The target was LYR motif-containing protein 2, from Pyroglyphidae.

Target sequence: MSRRRLQDNTLSLFHFIRRQRTLSLYRQFFRLIQKIDNKQQRMEIRNWIREEFYNMKHITDKELIDMNLTRGNNALKELENFLRQSHAFKD

Starting antibody Fv, numbered sequentially along each chain: VH: EVQLQQSGAELVKPGASVKLSCTASGFTFTFSSMHWVKQRPEQGLEWIGRIRLGTGSTKYDPKFQGKATITADTSSNSAYLQLSSLTSEDTAVYYCSRYSVFSGSDYWGQGTLVTVSA VL: DIQMTQSPSSLSASLGGKVTITCKASQDIDEFLAWYQHKPGKGPRLLIHYAKNLEPGIPSRFSGSGSGRDYSFSISNLEPEDIATYYCLQSNNGWTFGGGTKLEIK

Modelled complex:
């Protein structure tokens, strides 16, 4: 393997790991969204989440990626807490 | 209850920039956004853009791209509208509005008059 | 971007009467449409959200309907306090206001 290939694998591993974390976060949001009974709220949150993750596709800066993942996890927690308190959960 | 307080009236010269503020009191939820709206006399209401308070992400009406910059400071529950390269067409009242998906309601500031005069 | 066409631009009606205002979107907005009342010197006031849902504290003489691209707003039993400019707002993709309807009562 060339030296360039080793460096490329390191960058690829970083982005692969962050990509997997991003997909996991998106799936967790999707599961929560499906539990919302109110159609207006469900569609609005779905559109919100799709826009935010679409915008993240263009980000390559490591620190910005990590910051957005942290903000996303906090938003997921807030959504879950809100739905639990409002008794909006189906389960 | 959420209340929105906007900064005071501005008298500015053409070519200058101005930065308006909007401060929310009360609870702020991550799935909330701050919107900015322009009202010129006889022209009705125009949406400028919004910032999502949890992520800082912005969206603008194409007419205001390059003219307006929206920022937020979550530690002070404030959002800001900066207008650049001011002309007489920028003379208007500027409103901020907070929208939250889960409350189903919005809140509006009192408006800030910006007057651009030579 | 989504364009909103609001009709008419002005109305004159009698006390106790009924008026209807329409908004047409350039594309389907999935009922993400609101109706606002705006009086000089005050911020806009939300009357109806999601096409037909009356806000708390708003009298039932205000009503909204529609779907897809075509939406209507009505005020029955007009009162002097209803003198204002009314706007539709789509919120499906960004915000777009209609051009407004100035209501006068004679």
């Amino acid at each position: 393997m060339s030296r360039r290939r080793l460096q490329d694998n390191t960058l690829s591993l970083f982005h692969f790991i962050r990509r997997q974390r991003t997909l996991s976060l998106y799936r967790q949001f999707f599961r929560l969204i499906q539990k919302i009974d109110n159609k207006q709220q469900r569609m609005e949150i779905r559109n919100w989440i799709r826009e935010e993750f679409y915008n993240m596709k263009h980000i390559t800066d490591k620190e910005l990626i990590d910051m957005n993942l942290t903000r996303g996890n906090n938003a997921l927690k807030e959504l879950e807490n809100f739905l639990r308190q409002s008794h909006a959960f189906k389960d | 209850e959420v209340q929105l307080q906007q900064s005071g009236a501005e008298l500015v010269k053409p070519g200058a920039s101005v930065k308006l503020s909007c401060t929310a009191s009360g609870f702020t939820f991550t799935f909330s956004s701050m919107h900015w709206v322009k009202q010129r006399p006889e022209q009705g209401l125009e949406w400028i853009g919004r910032i999502r308070l949890g992520t800082g992400s912005t969206k603008y009406d194409p007419k205001f791209q390059g003219k307006a910059t929206i920022t937020a400071d979550t530690s002070s529950n404030s959002a800001y509208l900066q207008l650049s390269s001011l002309t007489s067409e920028d003379t208007a009242v500027y409103y901020c509005s907070r929208y939250s998906v889960f409350s189903g309601s919005d809140y509006w500031g009192q408006g800030t008059l910006v007057t651009v005069s030579a | 971007d989504i364009q909103m066409t609001q009709s008419p631009s002005s109305l004159s009606a009698s006390l106790g009467g009924k008026v209807t205002i329409t908004c047409k979107a350039s594309q389907d907005i999935d009922e993400f449409l609101a109706w606002y009342q705006h009086k000089p010197g005050k911020g806009p006031r939300l009357l109806i959200h999601y096409a037909k849902n009356l806000e708390p504290g708003i009298p039932s003489r205000f009503s909204g309907s529609g779907s897809g691209r075509d939406y209507s707003f009505s005020i029955s039993n007009l009162e002097p306090e209803d003198i204002a400019t009314y706007y539709c707002l789509q919120s499906n993709n960004g915000w777009t206001f209609g051009g407004g309807t100035k209501l006068e009562i004679k």

All structures and binding changes described here were computational predictions, not experimental observations.

The first candidate changed VH phenylalanine 31 to glutamine, a predicted downgrade to binding. In CDR-H1, Phe31 had packed against the target's Trp48, Ile49 and Ala75, whereas the glutamine variant could not be placed reliably. A polar amide was probably a poor substitute for an aromatic ring on this hydrophobic patch.

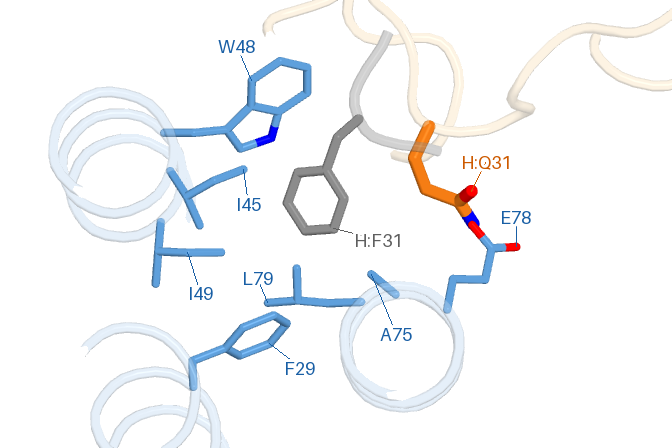
VH phenylalanine 31 (gray) to glutamine (orange), overlaid on the earlier pose, with target residues including Trp48, Ile49 and Ala75 in blue. In every panel, a dashed line is a polar contact in that particular model; the text counts only contacts that most of the models share.

After VL tyrosine 50 was changed to histidine, the binder was predicted to hold the target more loosely than the working design, still the starting Fv. Tyr50, in CDR-L2, had rested against target Gln40. The histidine variant's binding geometry was uncertain, but its smaller ring may have covered that glutamine less well.

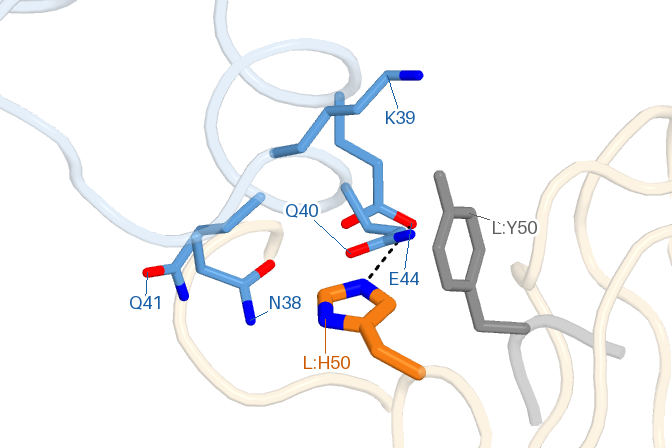
VL tyrosine 50 to histidine, with target Asn38, Gln40, Gln41 and Glu44.

Changing VL tyrosine 50 to asparagine brought a computed decline in binding. No dependable arrangement emerged to replace the tyrosine's contact with target Gln40. Asparagine can form hydrogen bonds, but it is short and offers little packing surface.

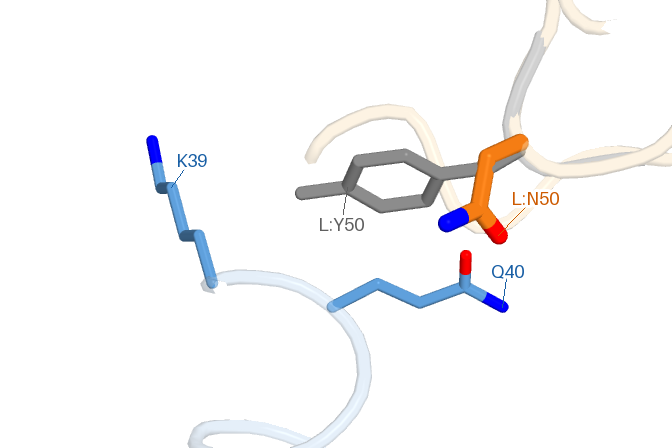
VL tyrosine 50 to asparagine, overlaid on the earlier pose, with target Lys39 and Gln40.

VL tyrosine 50 to glutamine amounted to a predicted downgrade, again without a trustworthy pose. Lengthening the amide side chain did not help. Together, the substitutions here suggested that tyrosine's broad ring suited target Gln40 better than smaller polar groups did, and Tyr50 stayed.

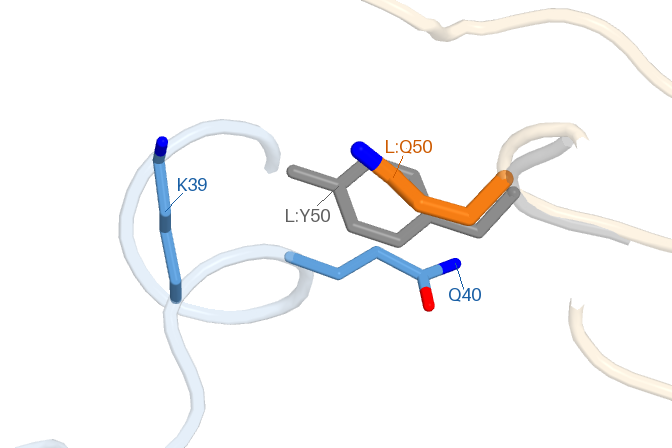
VL tyrosine 50 to glutamine, overlaid on the earlier pose, with target Lys39 and Gln40.

With VH valine 101 changed to phenylalanine, the modelled grip was looser than the working design's. Val101, in CDR-H3, had sat against Gln41, Glu44, Ile45 and Trp48, along one face of a target helix. The variant had no well-defined position on the target, perhaps because the ring needed more room than that face allowed.

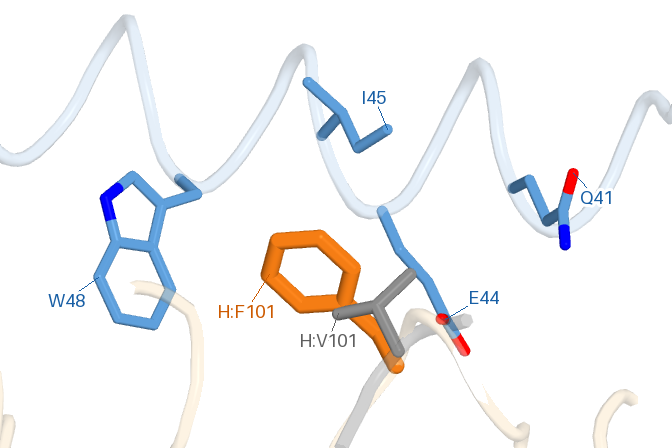
VH valine 101 to phenylalanine, with target Gln41, Glu44, Ile45 and Trp48.

Introducing VL phenylalanine 32 to tryptophan gave a decline in predicted binding. Phe32 of CDR-L1 had lain against target Met43 and Glu44, and the new contacts could not be established. The bulkier indole may have fitted poorly despite remaining aromatic.

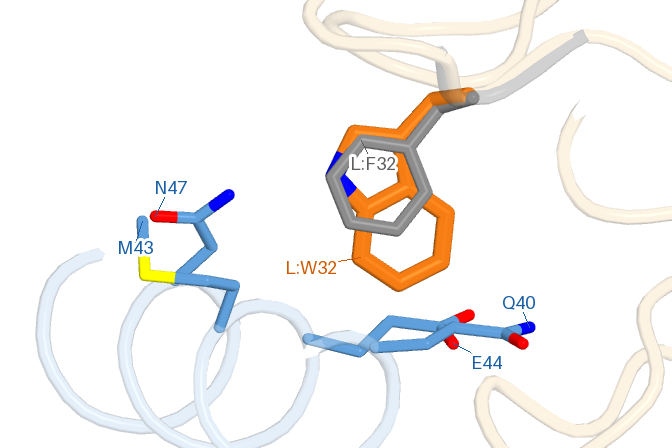
VL phenylalanine 32 to tryptophan, overlaid on the earlier pose, with target Gln40, Met43, Glu44 and Asn47.

VH valine 101 to proline was a predicted upgrade to binding. Proline preserved valine's packing on target Glu44, Ile45 and Trp48, while the contact with Gln41 became a backbone hydrogen bond. Compact and nonpolar like valine, it also restricts the backbone, and may have held CDR-H3 in a suitable shape. This candidate became the working design.

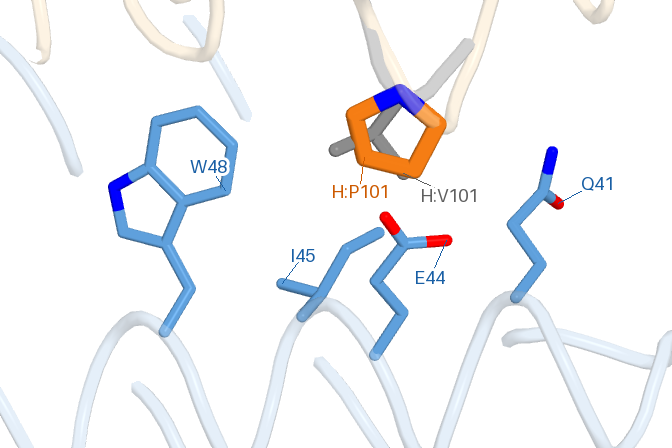
VH valine 101 to proline, with target Gln41, Glu44, Ile45 and Trp48.

After VH phenylalanine 29 was changed to tyrosine, the binder was computed to hold on more tightly than the working design. The phenylalanine had contacted target Glu78, Leu79 and Phe82, while tyrosine kept only Glu78. Elsewhere in CDR-H1, however, Thr30 gained packing on target Glu78, Phe31 formed a backbone hydrogen bond to it, and Ser33 met target Trp48. The benefit plausibly came from the loop settling differently. Tyr29 was carried forward with Pro101.

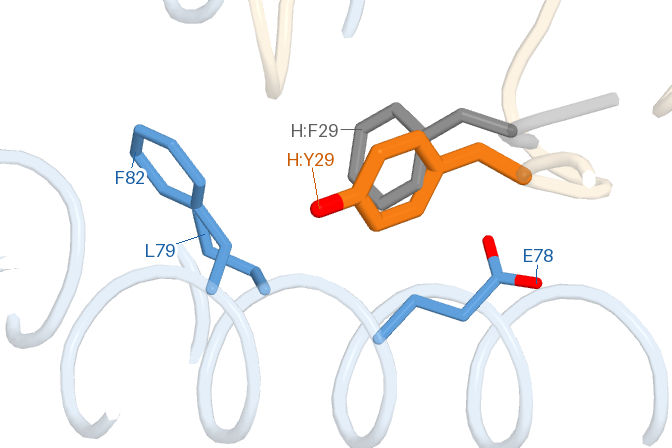
VH phenylalanine 29 to tyrosine, with target Glu78, Leu79 and Phe82.

Changing VH glycine 56 to serine produced essentially no shift in predicted binding. Neither residue made a lasting contact with the target from this CDR-H2 position, so the added hydroxyl apparently had little to contribute. Gly56 was retained.

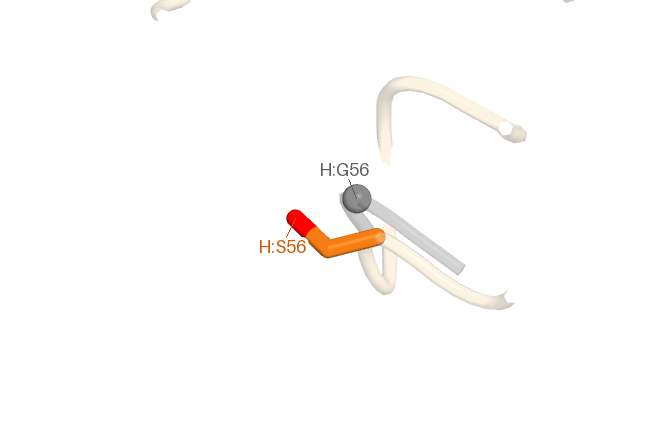
VH glycine 56 to serine, with no target residue near enough to be drawn.

VH phenylalanine 31 to glycine counted as a large predicted downgrade. Phe31 had combined packing on target Trp48, Ile49 and Ala75 with its backbone hydrogen bond to Glu78, and the glycine variant could not be positioned with confidence. Like the glutamine result, this pointed to a need for hydrophobic bulk, and glycine may also have loosened the loop.

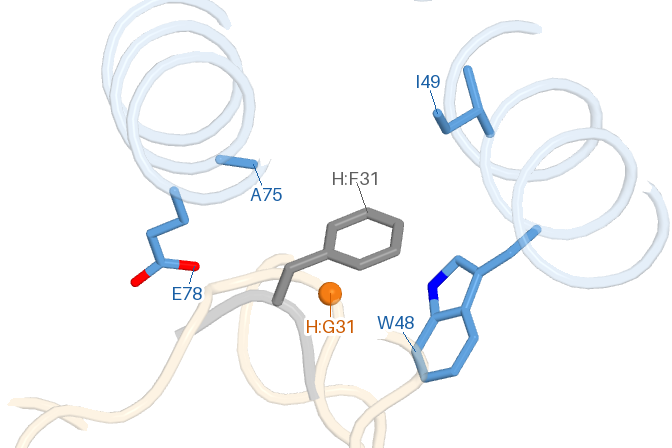
VH phenylalanine 31 to glycine, overlaid on the earlier pose, with target Trp48, Ile49, Ala75 and Glu78.

Once VH serine 103 was changed to phenylalanine, the predicted hold was weaker than the working design's. The CDR-H3 serine had only grazed target Gln41 and Phe82, and the new ring packed on Phe82. VH Thr30 gained contact with target Ala75, and VH Phe31 with target Phe29, but Thr30's packing and Phe31's backbone hydrogen bond at target Glu78 disappeared. Disturbing CDR-H1 seemingly cost more than the ring supplied.

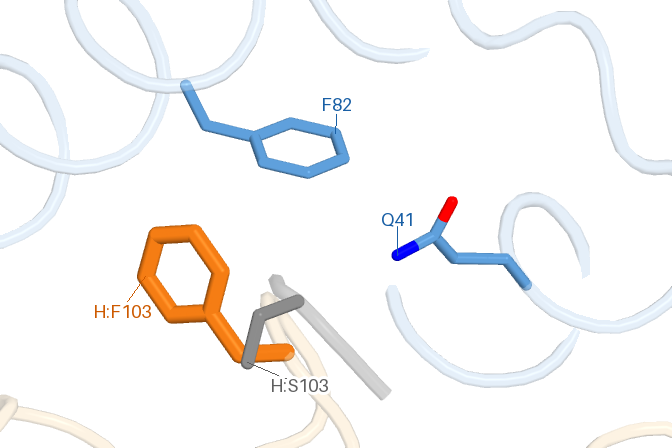
VH serine 103 to phenylalanine, with target Gln41 and Phe82.

Introducing VH phenylalanine 102 to tyrosine led to a computed decline in binding. Tyrosine kept this CDR-H3 position's backbone hydrogen bond to target Gln41 and its packing on Ile45, Glu78 and Leu79, adding contact with Phe82 and a hydrogen bond to Glu78. Meanwhile, VH Thr30, VH Ser33 and VL Glu31 lost their packing on target Glu78, Trp48 and Gln40, respectively. Accommodating the hydroxyl may have shifted the wider interface.

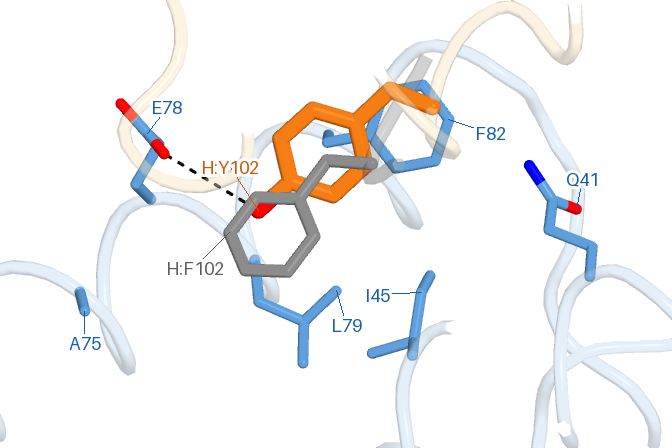
VH phenylalanine 102 to tyrosine, with target Gln41, Ile45, Glu78, Leu79 and Phe82.

VH serine 33 to valine was a major downgrade to predicted binding. Ser33 had fitted against target Trp48, but the valine variant yielded no reliable complex. Although a hydrophobic residue might seem a natural partner for tryptophan, the space may have been too tight for a branched side chain.

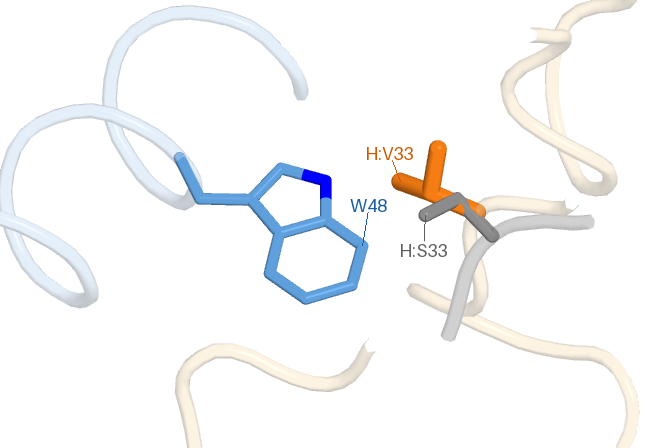
VH serine 33 to valine, with target Trp48.

After VH proline 101 was changed to asparagine, the binder was expected to hold the target far more loosely than the working design. Proline had provided a backbone hydrogen bond to target Gln41 and packing on Glu44, Ile45 and Trp48, while asparagine left the pose unresolved. Considered alongside valine and phenylalanine, it suggested that this site preferred a residue both compact and nonpolar.

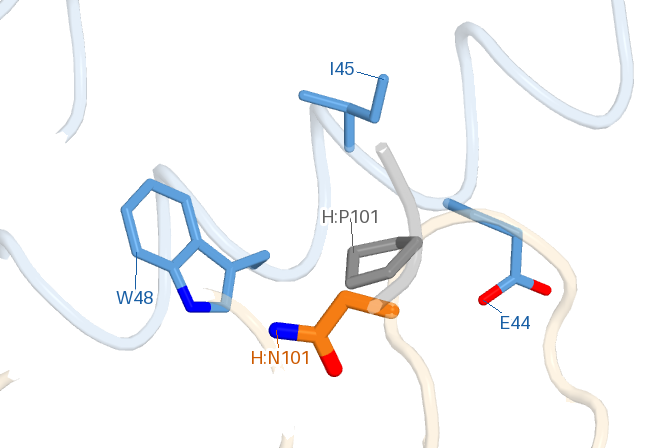
VH proline 101 to asparagine, with target Glu44, Ile45 and Trp48.

Changing VH glycine 54 to tryptophan brought an improvement in modelled binding. The CDR-H2 glycine had offered only a backbone hydrogen bond to target Arg71. Tryptophan kept it, hydrogen-bonded to the backbone of target Asn68, and packed among the target's Phe29, Glu52, Phe53, Met56, Arg71, Gly72 and Ala75. VH Thr30 traded packing on target Glu78 for Arg71, while VH Phe31 and Arg52 gained packing on target Ile45 and Glu52, respectively. The indole appeared to fill a vacant, largely hydrophobic pocket between helices. Trp54 joined Tyr29 and Pro101 in the working design.

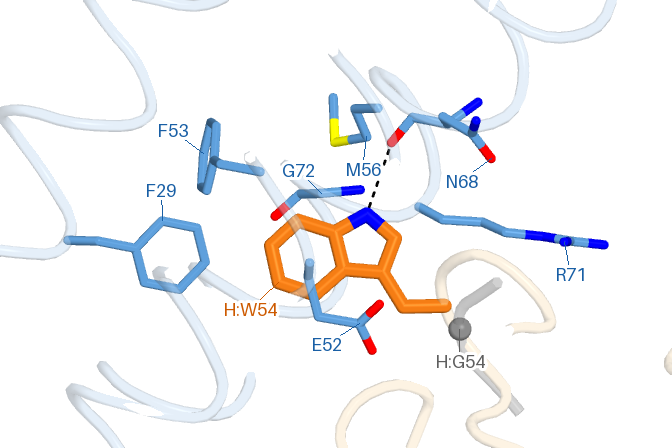
VH glycine 54 to tryptophan, with target Phe29, Glu52, Phe53, Met56, Asn68, Arg71 and Gly72.

VH tryptophan 54 to isoleucine represented a steep predicted downgrade. Isoleucine merely brushed target Arg71, giving up the pocket contacts and hydrogen bonds. VH Tyr29 and Thr30 lost packing on target Glu78 and Arg71, respectively, and VH Phe31 lost its backbone hydrogen bond. Salt bridges gained from VH Arg50 to target Glu51 and from VH Arg52 to target Glu52 did not compensate. The pocket seemed to require the indole's reach and flat shape as well as hydrophobicity.

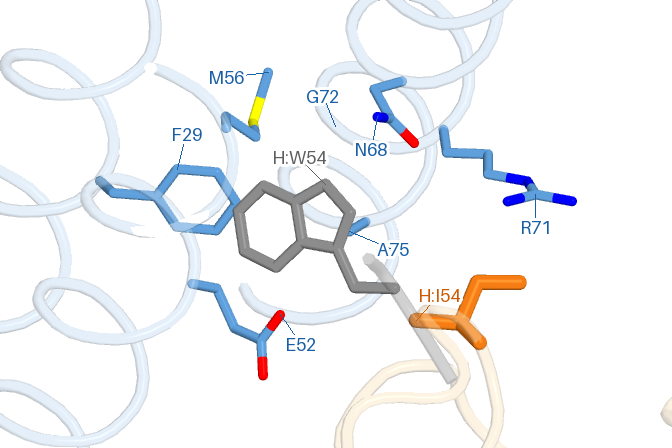
VH tryptophan 54 to isoleucine, with target Phe29, Met56, Asn68, Arg71 and Ala75.

With VH threonine 55 changed to valine, the predicted hold was about as tight as the working design's. These similarly shaped residues both packed from CDR-H2 onto target Glu52, Asn55 and Met56, and a backbone hydrogen bond to Glu52 replaced threonine's side-chain one. The hydroxyl appeared dispensable, but with no clear gain, Thr55 remained.

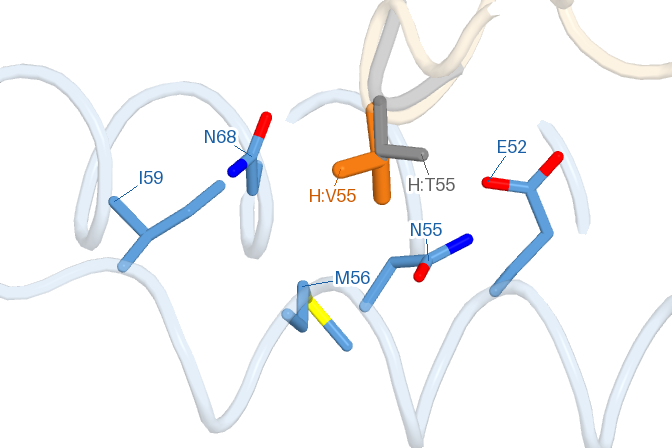
VH threonine 55 to valine, with target Glu52, Asn55 and Met56.

Introducing VL aspartate 30 to serine gave no appreciable shift in computed binding. The CDR-L1 aspartate had skimmed target Gln40 and Met43, and serine skimmed only Gln40, while VH Phe31 picked up contact with target Phe29. Charge seemed to matter little at this peripheral position, and the substitution was not kept.

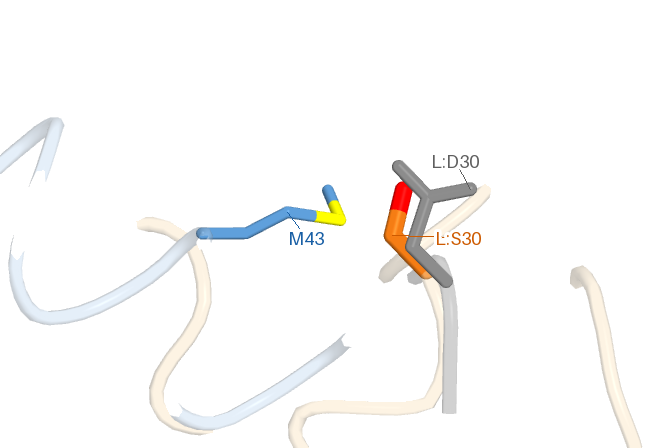
VL aspartate 30 to serine, with target Met43.

The best design overall combined VH phenylalanine 29 to tyrosine, glycine 54 to tryptophan and valine 101 to proline, with VL unchanged. It was predicted to bind far better than the starting Fv, through a confidently modelled interface.

Final sequence: VH: EVQLQQSGAELVKPGASVKLSCTASGFTYTFSSMHWVKQRPEQGLEWIGRIRLWTGSTKYDPKFQGKATITADTSSNSAYLQLSSLTSEDTAVYYCSRYSPFSGSDYWGQGTLVTVSA VL: DIQMTQSPSSLSASLGGKVTITCKASQDIDEFLAWYQHKPGKGPRLLIHYAKNLEPGIPSRFSGSGSGRDYSFSISNLEPEDIATYYCLQSNNGWTFGGGTKLEIK

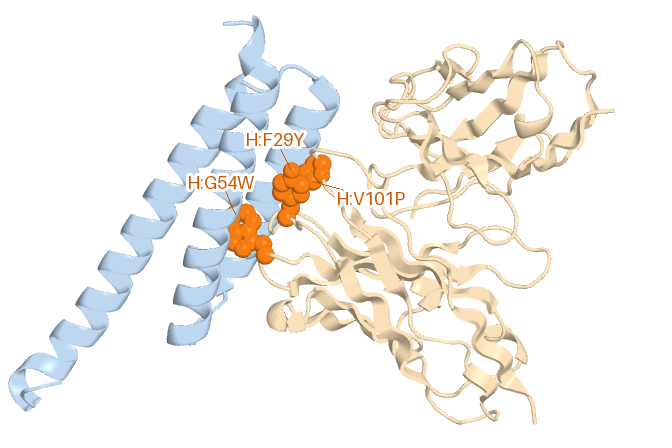
The whole final complex, with the target in pale blue, the binder in pale orange and side chains that differ from the start as orange spheres.

The predictions favored a binder that covered the target's helical surface with closely fitted hydrophobic side chains. In VH, that meant tryptophan at 54 for the pocket around target Phe29, Phe53 and Met56, phenylalanine at 31 against target Trp48, Ile49 and Ala75, and a compact nonpolar residue, preferably proline, at 101 against target Glu44, Ile45 and Trp48. Phenylalanine suited VH 102 beside target Leu79 and Phe82, tyrosine suited VH 29 beside Glu78, and small serines were preferred at VH 33 and 103. In VL, Phe32 and Tyr50 covered the region around target Gln40 and Glu44.

Polar contacts accompanied this packing, including hydrogen bonds from VH Thr30 to target Glu78 and from VH Tyr99 to target Glu44, and a salt bridge from VH Arg52 to target Glu51, although those binder positions were never varied. VH 55, VH 56 and VL 30 tolerated the modest changes tried. The predictions argued against polar replacements at VH 31 or 101, smaller residues at VH 31, VH 54 or VL 50, and extra bulk at VH 33, VH 101 or VL 32. They also disfavored adding a local contact, as at VH 102 or 103, when it came at the expense of the fit of CDR-H1.